# Swaps on a minibinder against ribose-5-phosphate isomerase from Oceanirhabdus

## The target and its site

The target is ribose-5-phosphate isomerase from Oceanirhabdus, an enzyme that interconverts ribose 5-phosphate and ribulose 5-phosphate; the chain modelled here may be only one domain of it. The binder is a 94-residue minibinder. The structures and binding effects described below are all computed, and none is measured.

Target sequence: MKLNYENVINTICHMKNIEREKLEEILKDRELKYLSLLILKKYNCLELEKIKGDFKINTKRTLKYNENKAEEKFLVNYNFREKYFHMDQEIIKKD

Starting binder sequence: MSEYAEAIAALKGKFAALIYRFLKRKGYGREFTGREFLRSIPEDPEELKRYLRVIARLLSDDDKRELLEEMEKDEEGAKALRRIFEEVIEEEKQ

The target site is built from helices. L38, F74, L75, V76 and F85 offer hydrophobic surface, and Y78 and Y84 add aromatic rings that carry a hydroxyl. Around them sit the acids E71, E72 and E82, the bases K42, K69 and R81, and the polar N68. A binder therefore meets greasy patches interleaved with charges of both signs.

Each variant below is compared with the parent, meaning the best design so far. A variant predicted to be better becomes the next parent; otherwise the parent stays.

## Helix 4, the loop before it, and helix 2

The first variant is E47H, in binder helix 4. The starting design has no reliable predicted placement on the target, so what E47 touches cannot be said. In silico, the E47H variant's affinity declines relative to the parent, and the swap is dropped. H47 has no dependable placement either. Glutamate's negative charge is lost, but the models do not show whether that matters here.

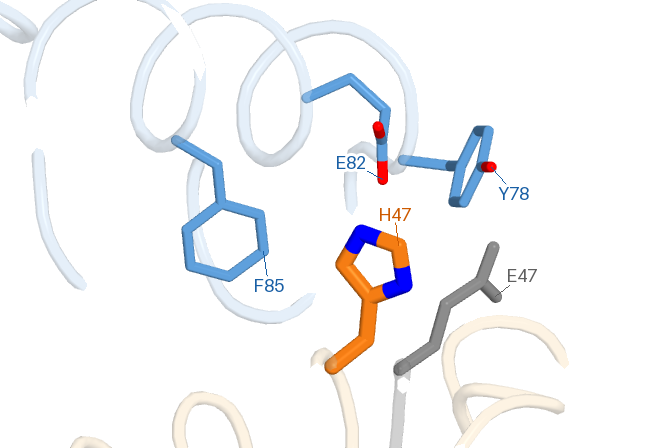
Close-up of E47H, with the old side chain in gray, the new one in orange and target residues Y78, E82 and F85 in blue. These views use one predicted model apiece and draw its polar contacts as dashes; the discussion ignores those that don't recur across predictions.

The next variant, P42A, changes the loop leading into helix 4. The parent is still the starting design, so P42 has no contacts that can be trusted. For the binder in complex with the target, P42A is predicted to be an affinity-reducing change, and P42 stays. A42 is no better placed. Alanine is less rigid than proline, which may loosen the loop, but no contact confirms this.

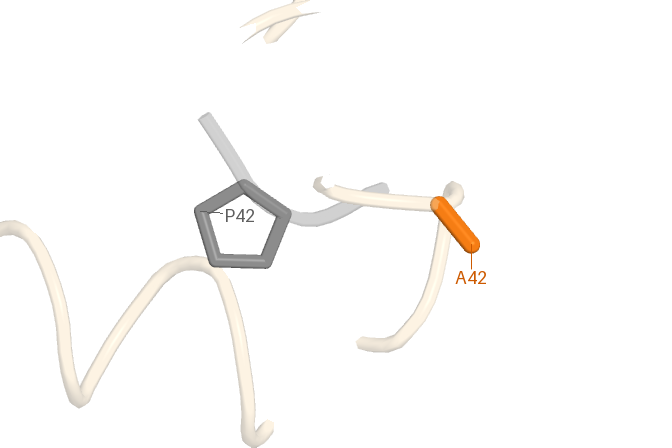
Close-up of P42A, with the old binder laid onto the new pose and no target residue close enough to be drawn.

R21E reverses a charge in helix 2, again from a parent whose contacts are unknown. R21E on the target: a probable improvement, and E21 is carried forward. The new parent has a placement clear enough to read, yet E21 itself makes no consistent contact with the target. The gain is therefore not explained by direct contact.

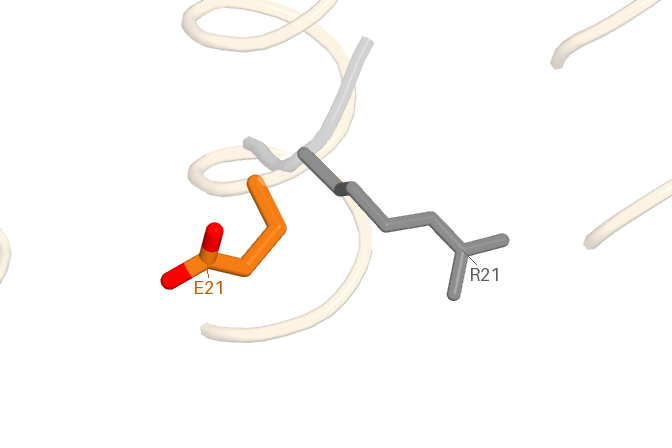
Close-up of R21E, with no target residue close enough to be drawn.

## The loop at position 31

E31G removes a side chain from the loop between helices 2 and 3. In the parent, E31 forms a salt bridge with target K69, and its backbone hydrogen-bonds to target E72, whose like charge lies close by. In silico, the E31G variant's affinity declines by a large margin relative to the parent, so E31 is kept. The variant loses its reliable placement. Glycine has no charge to pair with K69, which probably contributes to the loss.

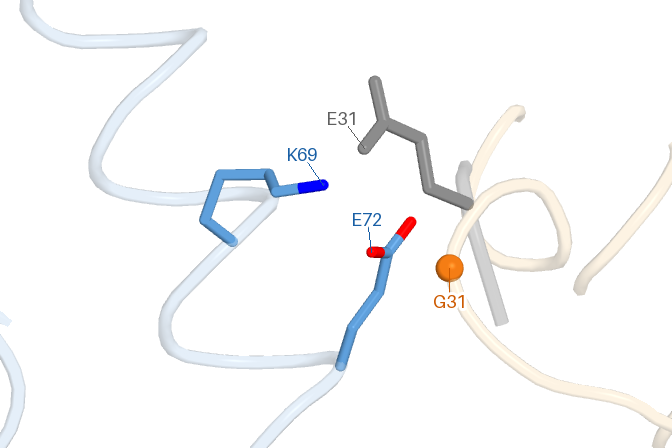
Close-up of E31G with target residues K69 and E72.

## The middle of helix 4

The variant L18I/V54F/D63E combines swaps in helices 2, 4 and 5. In the parent, L18 and D63 have no lasting contact with the target, while V54 packs against target F74, R81 and F85. For the binder in complex with the target, the triple swap is predicted to be affinity-enhancing, and all three changes are carried forward. F54 now packs against L38, E71, F74 and L75, while I18 and E63 still touch nothing consistently. Elsewhere, binder Y28 gains packing on N68 and E71 and a hydrogen bond to E71. In exchange, E36 loses its packing on V76, S40 its hydrogen bond to the backbone of L75, and R57 its hydrogen bond to Y84. The larger aromatic at 54 may help, but this variant alone cannot assign the credit.

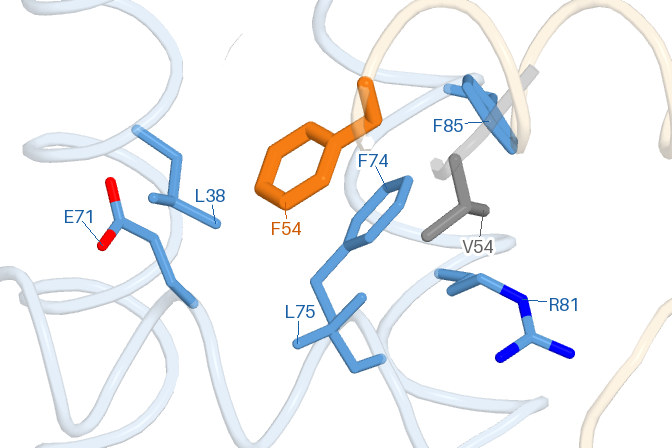
Close-up of V54F with target residues L38, E71, F74, L75, R81 and F85.

L58M, one turn further along helix 4, replaces a leucine that packs against target E71 and L75. L58M on the target: a probable improvement, and M58 joins the parent. M58 packs against the same two residues. Nearby, F54 picks up Y84 and lets go of L75, which I55 now covers. Methionine's flexible, still hydrophobic chain may allow this small rearrangement, though the contacts barely account for the gain.

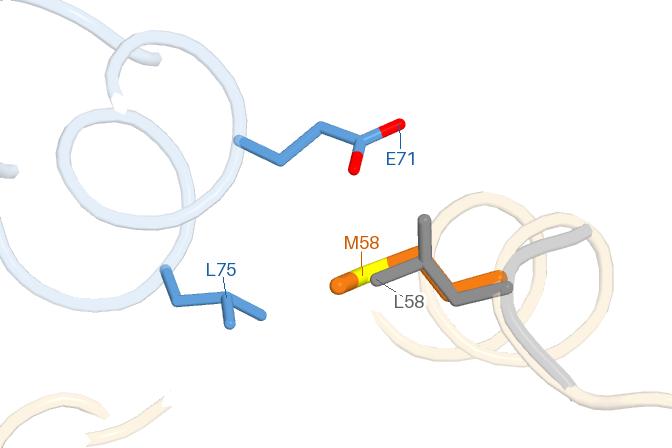
Close-up of L58M with target residues E71 and L75.

F54D puts an acid where F54 packs against target L38, E71, F74 and Y84. In silico, the F54D variant's affinity falls far below that of the parent, and F54 stays. No trustworthy placement remains. A small, charged side chain is a poor substitute for an aromatic ring on this largely hydrophobic surface, and it likely sits badly near the acidic E71.

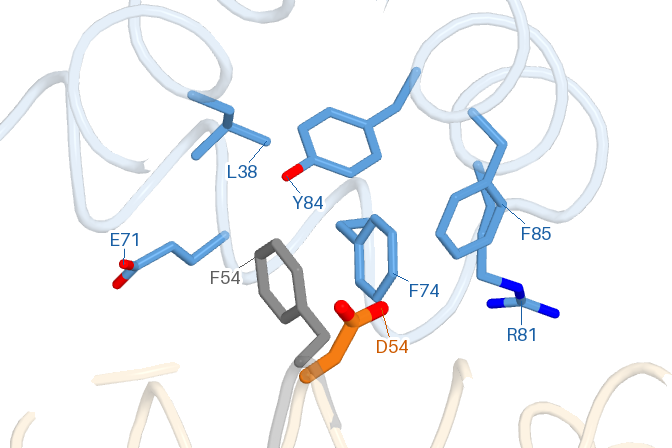
Close-up of F54D, with the variant laid onto the earlier design's pose, beside target residues L38, E71, F74, R81, Y84 and F85.

F54V tests a smaller hydrophobe at the same position, against the same F54 contacts. For the binder in complex with the target, F54V is predicted to be a strongly affinity-reducing change, and the parent is unchanged. The placement again becomes unreliable. Valine keeps the hydrophobic character but not the size or the ring, so greasiness alone seems insufficient at 54.

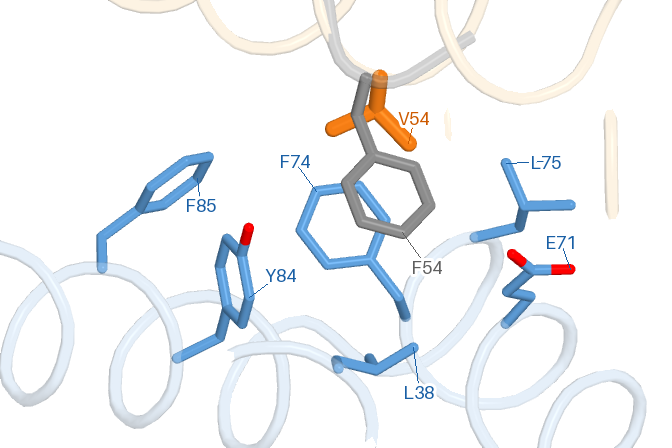
Close-up of F54V, with the variant laid onto the earlier design's pose, beside target residues L38, E71, F74, L75, Y84 and F85.

F32I/F54V/M58R joins a loop swap to two in helix 4. In the parent, F32 packs against target E72, L75 and V76, F54 against L38, E71, F74 and Y84, and M58 against E71 and L75. F32I/F54V/M58R on the target: a probable and severe impairment, with none of the swaps kept. The binder shifts on the target. I32 keeps only V76, and V54 packs against E71, F74 and L75. R58 gains a salt bridge with E71 and a hydrogen bond to N68, and packs on both as well as on L75. Y28 trades its contacts with N68 and E71 for L75, while E47 now packs on F85 and R50 on K42. The new charge pairing at 58 evidently does not rescue the variant. F54V is already harmful alone, so the shares of the other two swaps stay open.

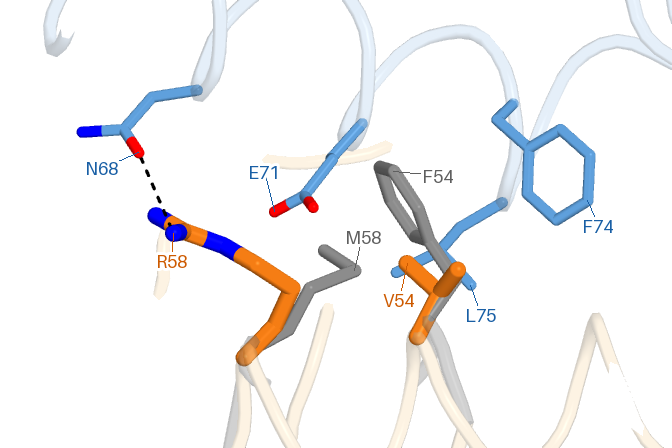
Close-up of F54V and M58R, with the old binder laid onto the new pose, beside target residues N68, E71, F74 and L75.

## The wider face of helix 4

Y51N/I55S/R57Y changes three helix 4 positions. Y51 packs against target F74, L75 and R81, and its side chain hydrogen-bonds to the backbone of L75. I55 packs against L75. R57 hydrogen-bonds to Y84 but lies near the like charge of K42. In silico, the affinity of the Y51N/I55S/R57Y variant declines steeply relative to the parent, which stays as it was. No dependable placement survives. Two of the swaps replace hydrophobic bulk with small polar groups, a plausible cause, but the three effects cannot be separated.

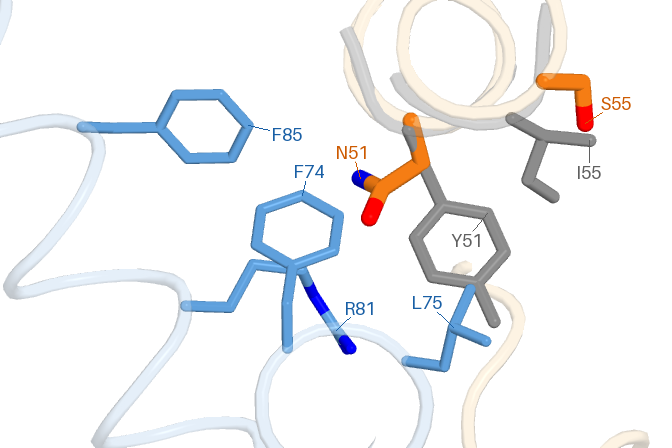
Close-up of Y51N and I55S, with the variant laid onto the earlier design's pose, beside target residues F74, L75, R81 and F85.

F37D/P42A/R57M spans helix 3, the following loop and helix 4. F37 lightly brushes target L75 and V76, P42 has a similarly faint contact with R81, and R57 has the Y84 hydrogen bond and the nearby K42 charge. For the binder in complex with the target, this combination is predicted to be heavily affinity-reducing, and the parent holds. The placement is no longer reliable. Methionine cannot replace arginine's hydrogen bond to Y84, which may be part of the cost, but nothing here isolates it.

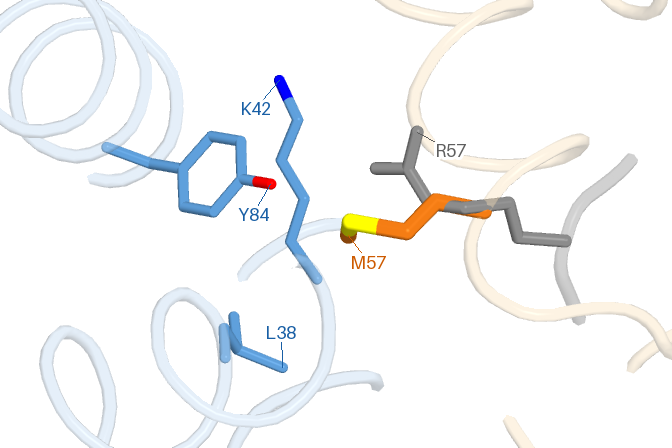
Close-up of R57M with target residues L38, K42 and Y84.

## Positions 28 and 54

Y28I changes the first loop. In the parent, Y28 hydrogen-bonds to target N68 and E71 and packs against N68, E71 and E72. Y28I on the target: a probable improvement, and I28 enters the parent. I28 packs only against N68, while the backbone of R30 gains a hydrogen bond to E72. The swap gives up more visible contact than it gains, so the contacts do not explain the benefit.

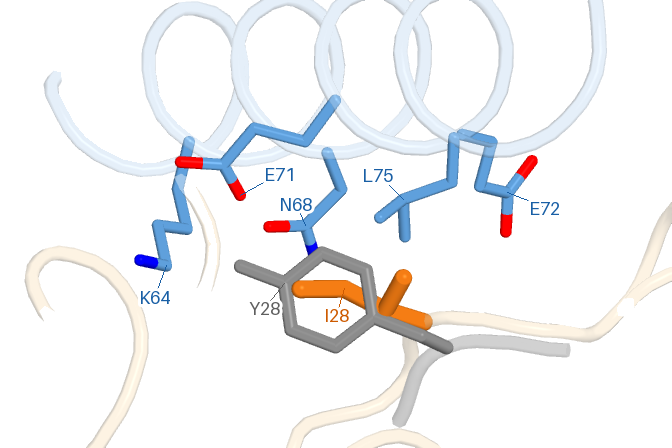
Close-up of Y28I with target residues K64, N68, E71, E72 and L75.

F54Y returns to the middle of helix 4, where F54 still packs against target L38, E71, F74 and Y84. In silico, the F54Y variant's affinity is about on par with the parent's, and F54 is retained. Y54 keeps its packing on E71, F74 and Y84, loses L38 and gains a hydrogen bond to E71; I28 also comes to pack on E71. Tyrosine preserves the aromatic ring, and its added polar contact may offset the lost hydrophobic one.

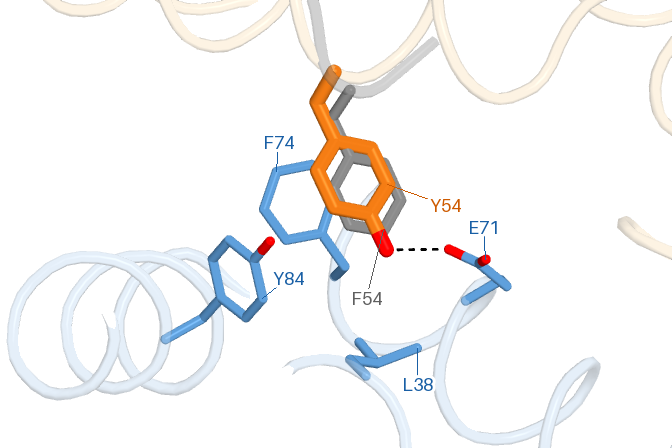
Close-up of F54Y with target residues L38, E71, F74 and Y84.

## The loop and helix 3

I28V/E31V/F37Y alters two loop positions and one in helix 3. I28 packs on target N68. E31 packs on K69 and E72 and forms the salt bridge with K69, with E72's like charge nearby. F37 only grazes L75. For the binder in complex with the target, this is predicted to be a severely affinity-reducing variant, and no swap is kept. Its placement cannot be relied on. Valine at 31 cannot form the salt bridge, a likely factor given the earlier loss with glycine, though the other swaps may contribute.

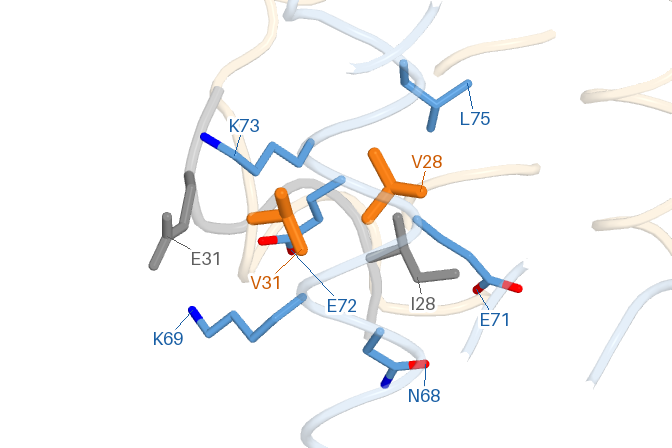
Close-up of E31V and I28V, with the variant laid onto the earlier design's pose, beside target residues N68, K69, E71, E72, K73 and L75.

S40G/E47D/I55V trims side chains in helices 3 and 4. S40 packs on target V76, and its backbone hydrogen-bonds to R81; E47 lies near the like charge of E82; I55 packs on L75. S40G/E47D/I55V on the target: a probable impairment, and a large one, so the parent remains. G40 has only a glancing contact with L75 and V76, and D47 and V55 have no lasting contact. The loop suffers too, as I28 loses N68 and the backbone of R30 loses E72. Shorter side chains probably reach the target less well, but the swaps are not separable.

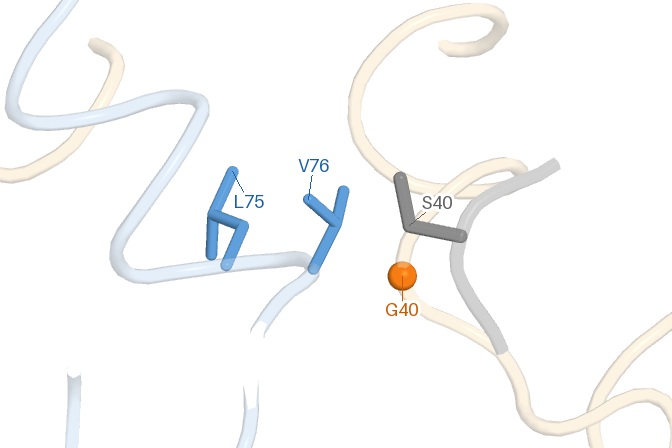
Close-up of S40G, with the old binder laid onto the new pose, beside target residues L75 and V76.

R30K/F32K/F37K places lysines in the loop and helix 3. R30 hydrogen-bonds to target E72 through its backbone, F32 packs against E72, L75 and V76, and F37 grazes L75. In silico, the R30K/F32K/F37K variant's affinity drops far below the parent's, and the parent stands. A reliable placement is lost. Charged lysine is a poor match for the hydrophobic L75 and V76 beneath F32, which may explain much of the damage.

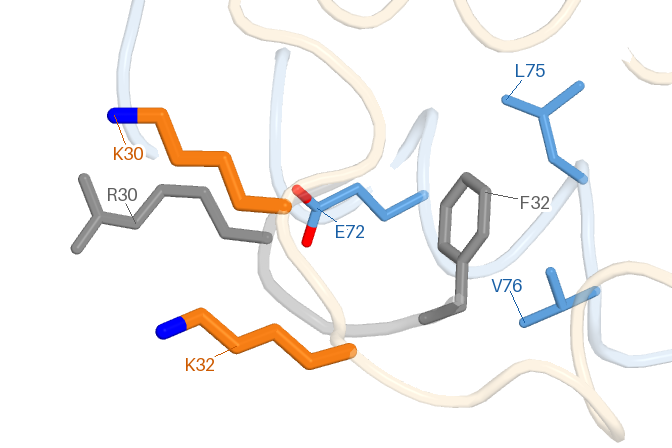
Close-up of F32K and R30K, with the variant laid onto the earlier design's pose, beside target residues E72, L75 and V76.

G27S/E31Q/F37S again combines the loop with helix 3. G27 lightly touches target N68 and E72, E31 has its K69 salt bridge and its packing on K69 and E72, and F37 grazes L75. For the binder in complex with the target, the combination is predicted to be strongly affinity-reducing, and the parent is kept. Its placement is unreliable. Glutamine is close to glutamate in size but uncharged, so the lost salt bridge is a reasonable suspect, not a proven one.

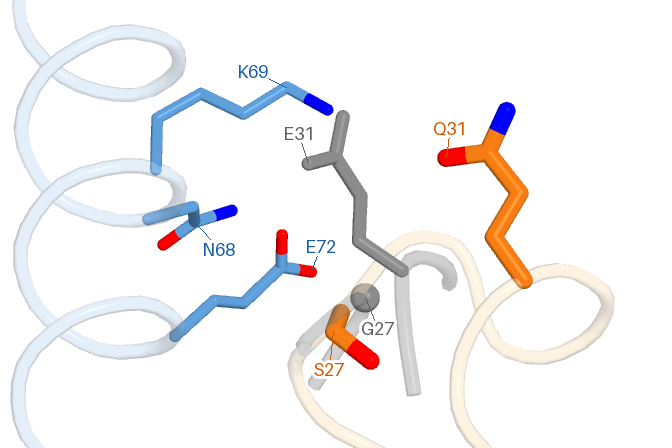
Close-up of E31Q and G27S, with the variant laid onto the earlier design's pose, beside target residues N68, K69 and E72.

## The final design

The overall best is the parent that includes Y28I. It carries L18I, R21E, Y28I, V54F, L58M and D63E, and its predicted affinity is far better than the starting design's.

Final binder sequence: MSEYAEAIAALKGKFAAIIYEFLKRKGIGREFTGREFLRSIPEDPEELKRYLRFIARMLSDDEKRELLEEMEKDEEGAKALRRIFEEVIEEEKQ

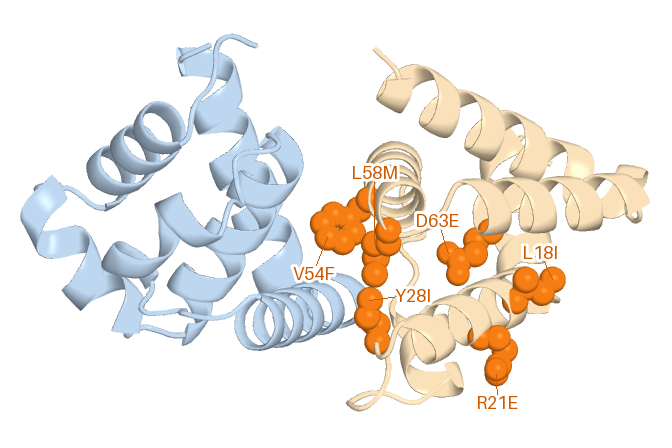
The whole final complex, with the target in pale blue, the binder in pale orange and the side chains that differ from the start as orange spheres.

## What this target wants from a binder

The predictions favor a hydrophobic stripe along helix 4. Position 54 is the clearest case: it wants a large aromatic ring against F74 and Y84, with phenylalanine and tyrosine about equal, and valine or aspartate alone is very costly. Position 58 favors methionine over leucine. Y51 and I55 cover F74 and L75 and look worth keeping, although they are changed only in combinations.

In the loop, position 31 wants a glutamate to pair with K69. Glycine alone is very harmful there, and valine and glutamine appear only in losing combinations. F32 suits the surface of L75 and V76, with the caution that its replacements are never tested alone. Position 28 favors isoleucine over tyrosine, for reasons the contacts leave unclear. The backbones of G29 and R30 also hydrogen-bond to E72, so the loop's shape probably matters as well as its side chains.

At the edges, R50 forms a salt bridge with E82 and R57 hydrogen-bonds to Y84; R50 is never changed, and R57 only alongside other swaps. The predictions advise against small or charged residues at 54, against losing the acid at 31, and against changing several contact positions at once. They also show, through R21E, that a swap with no contact of its own can still help.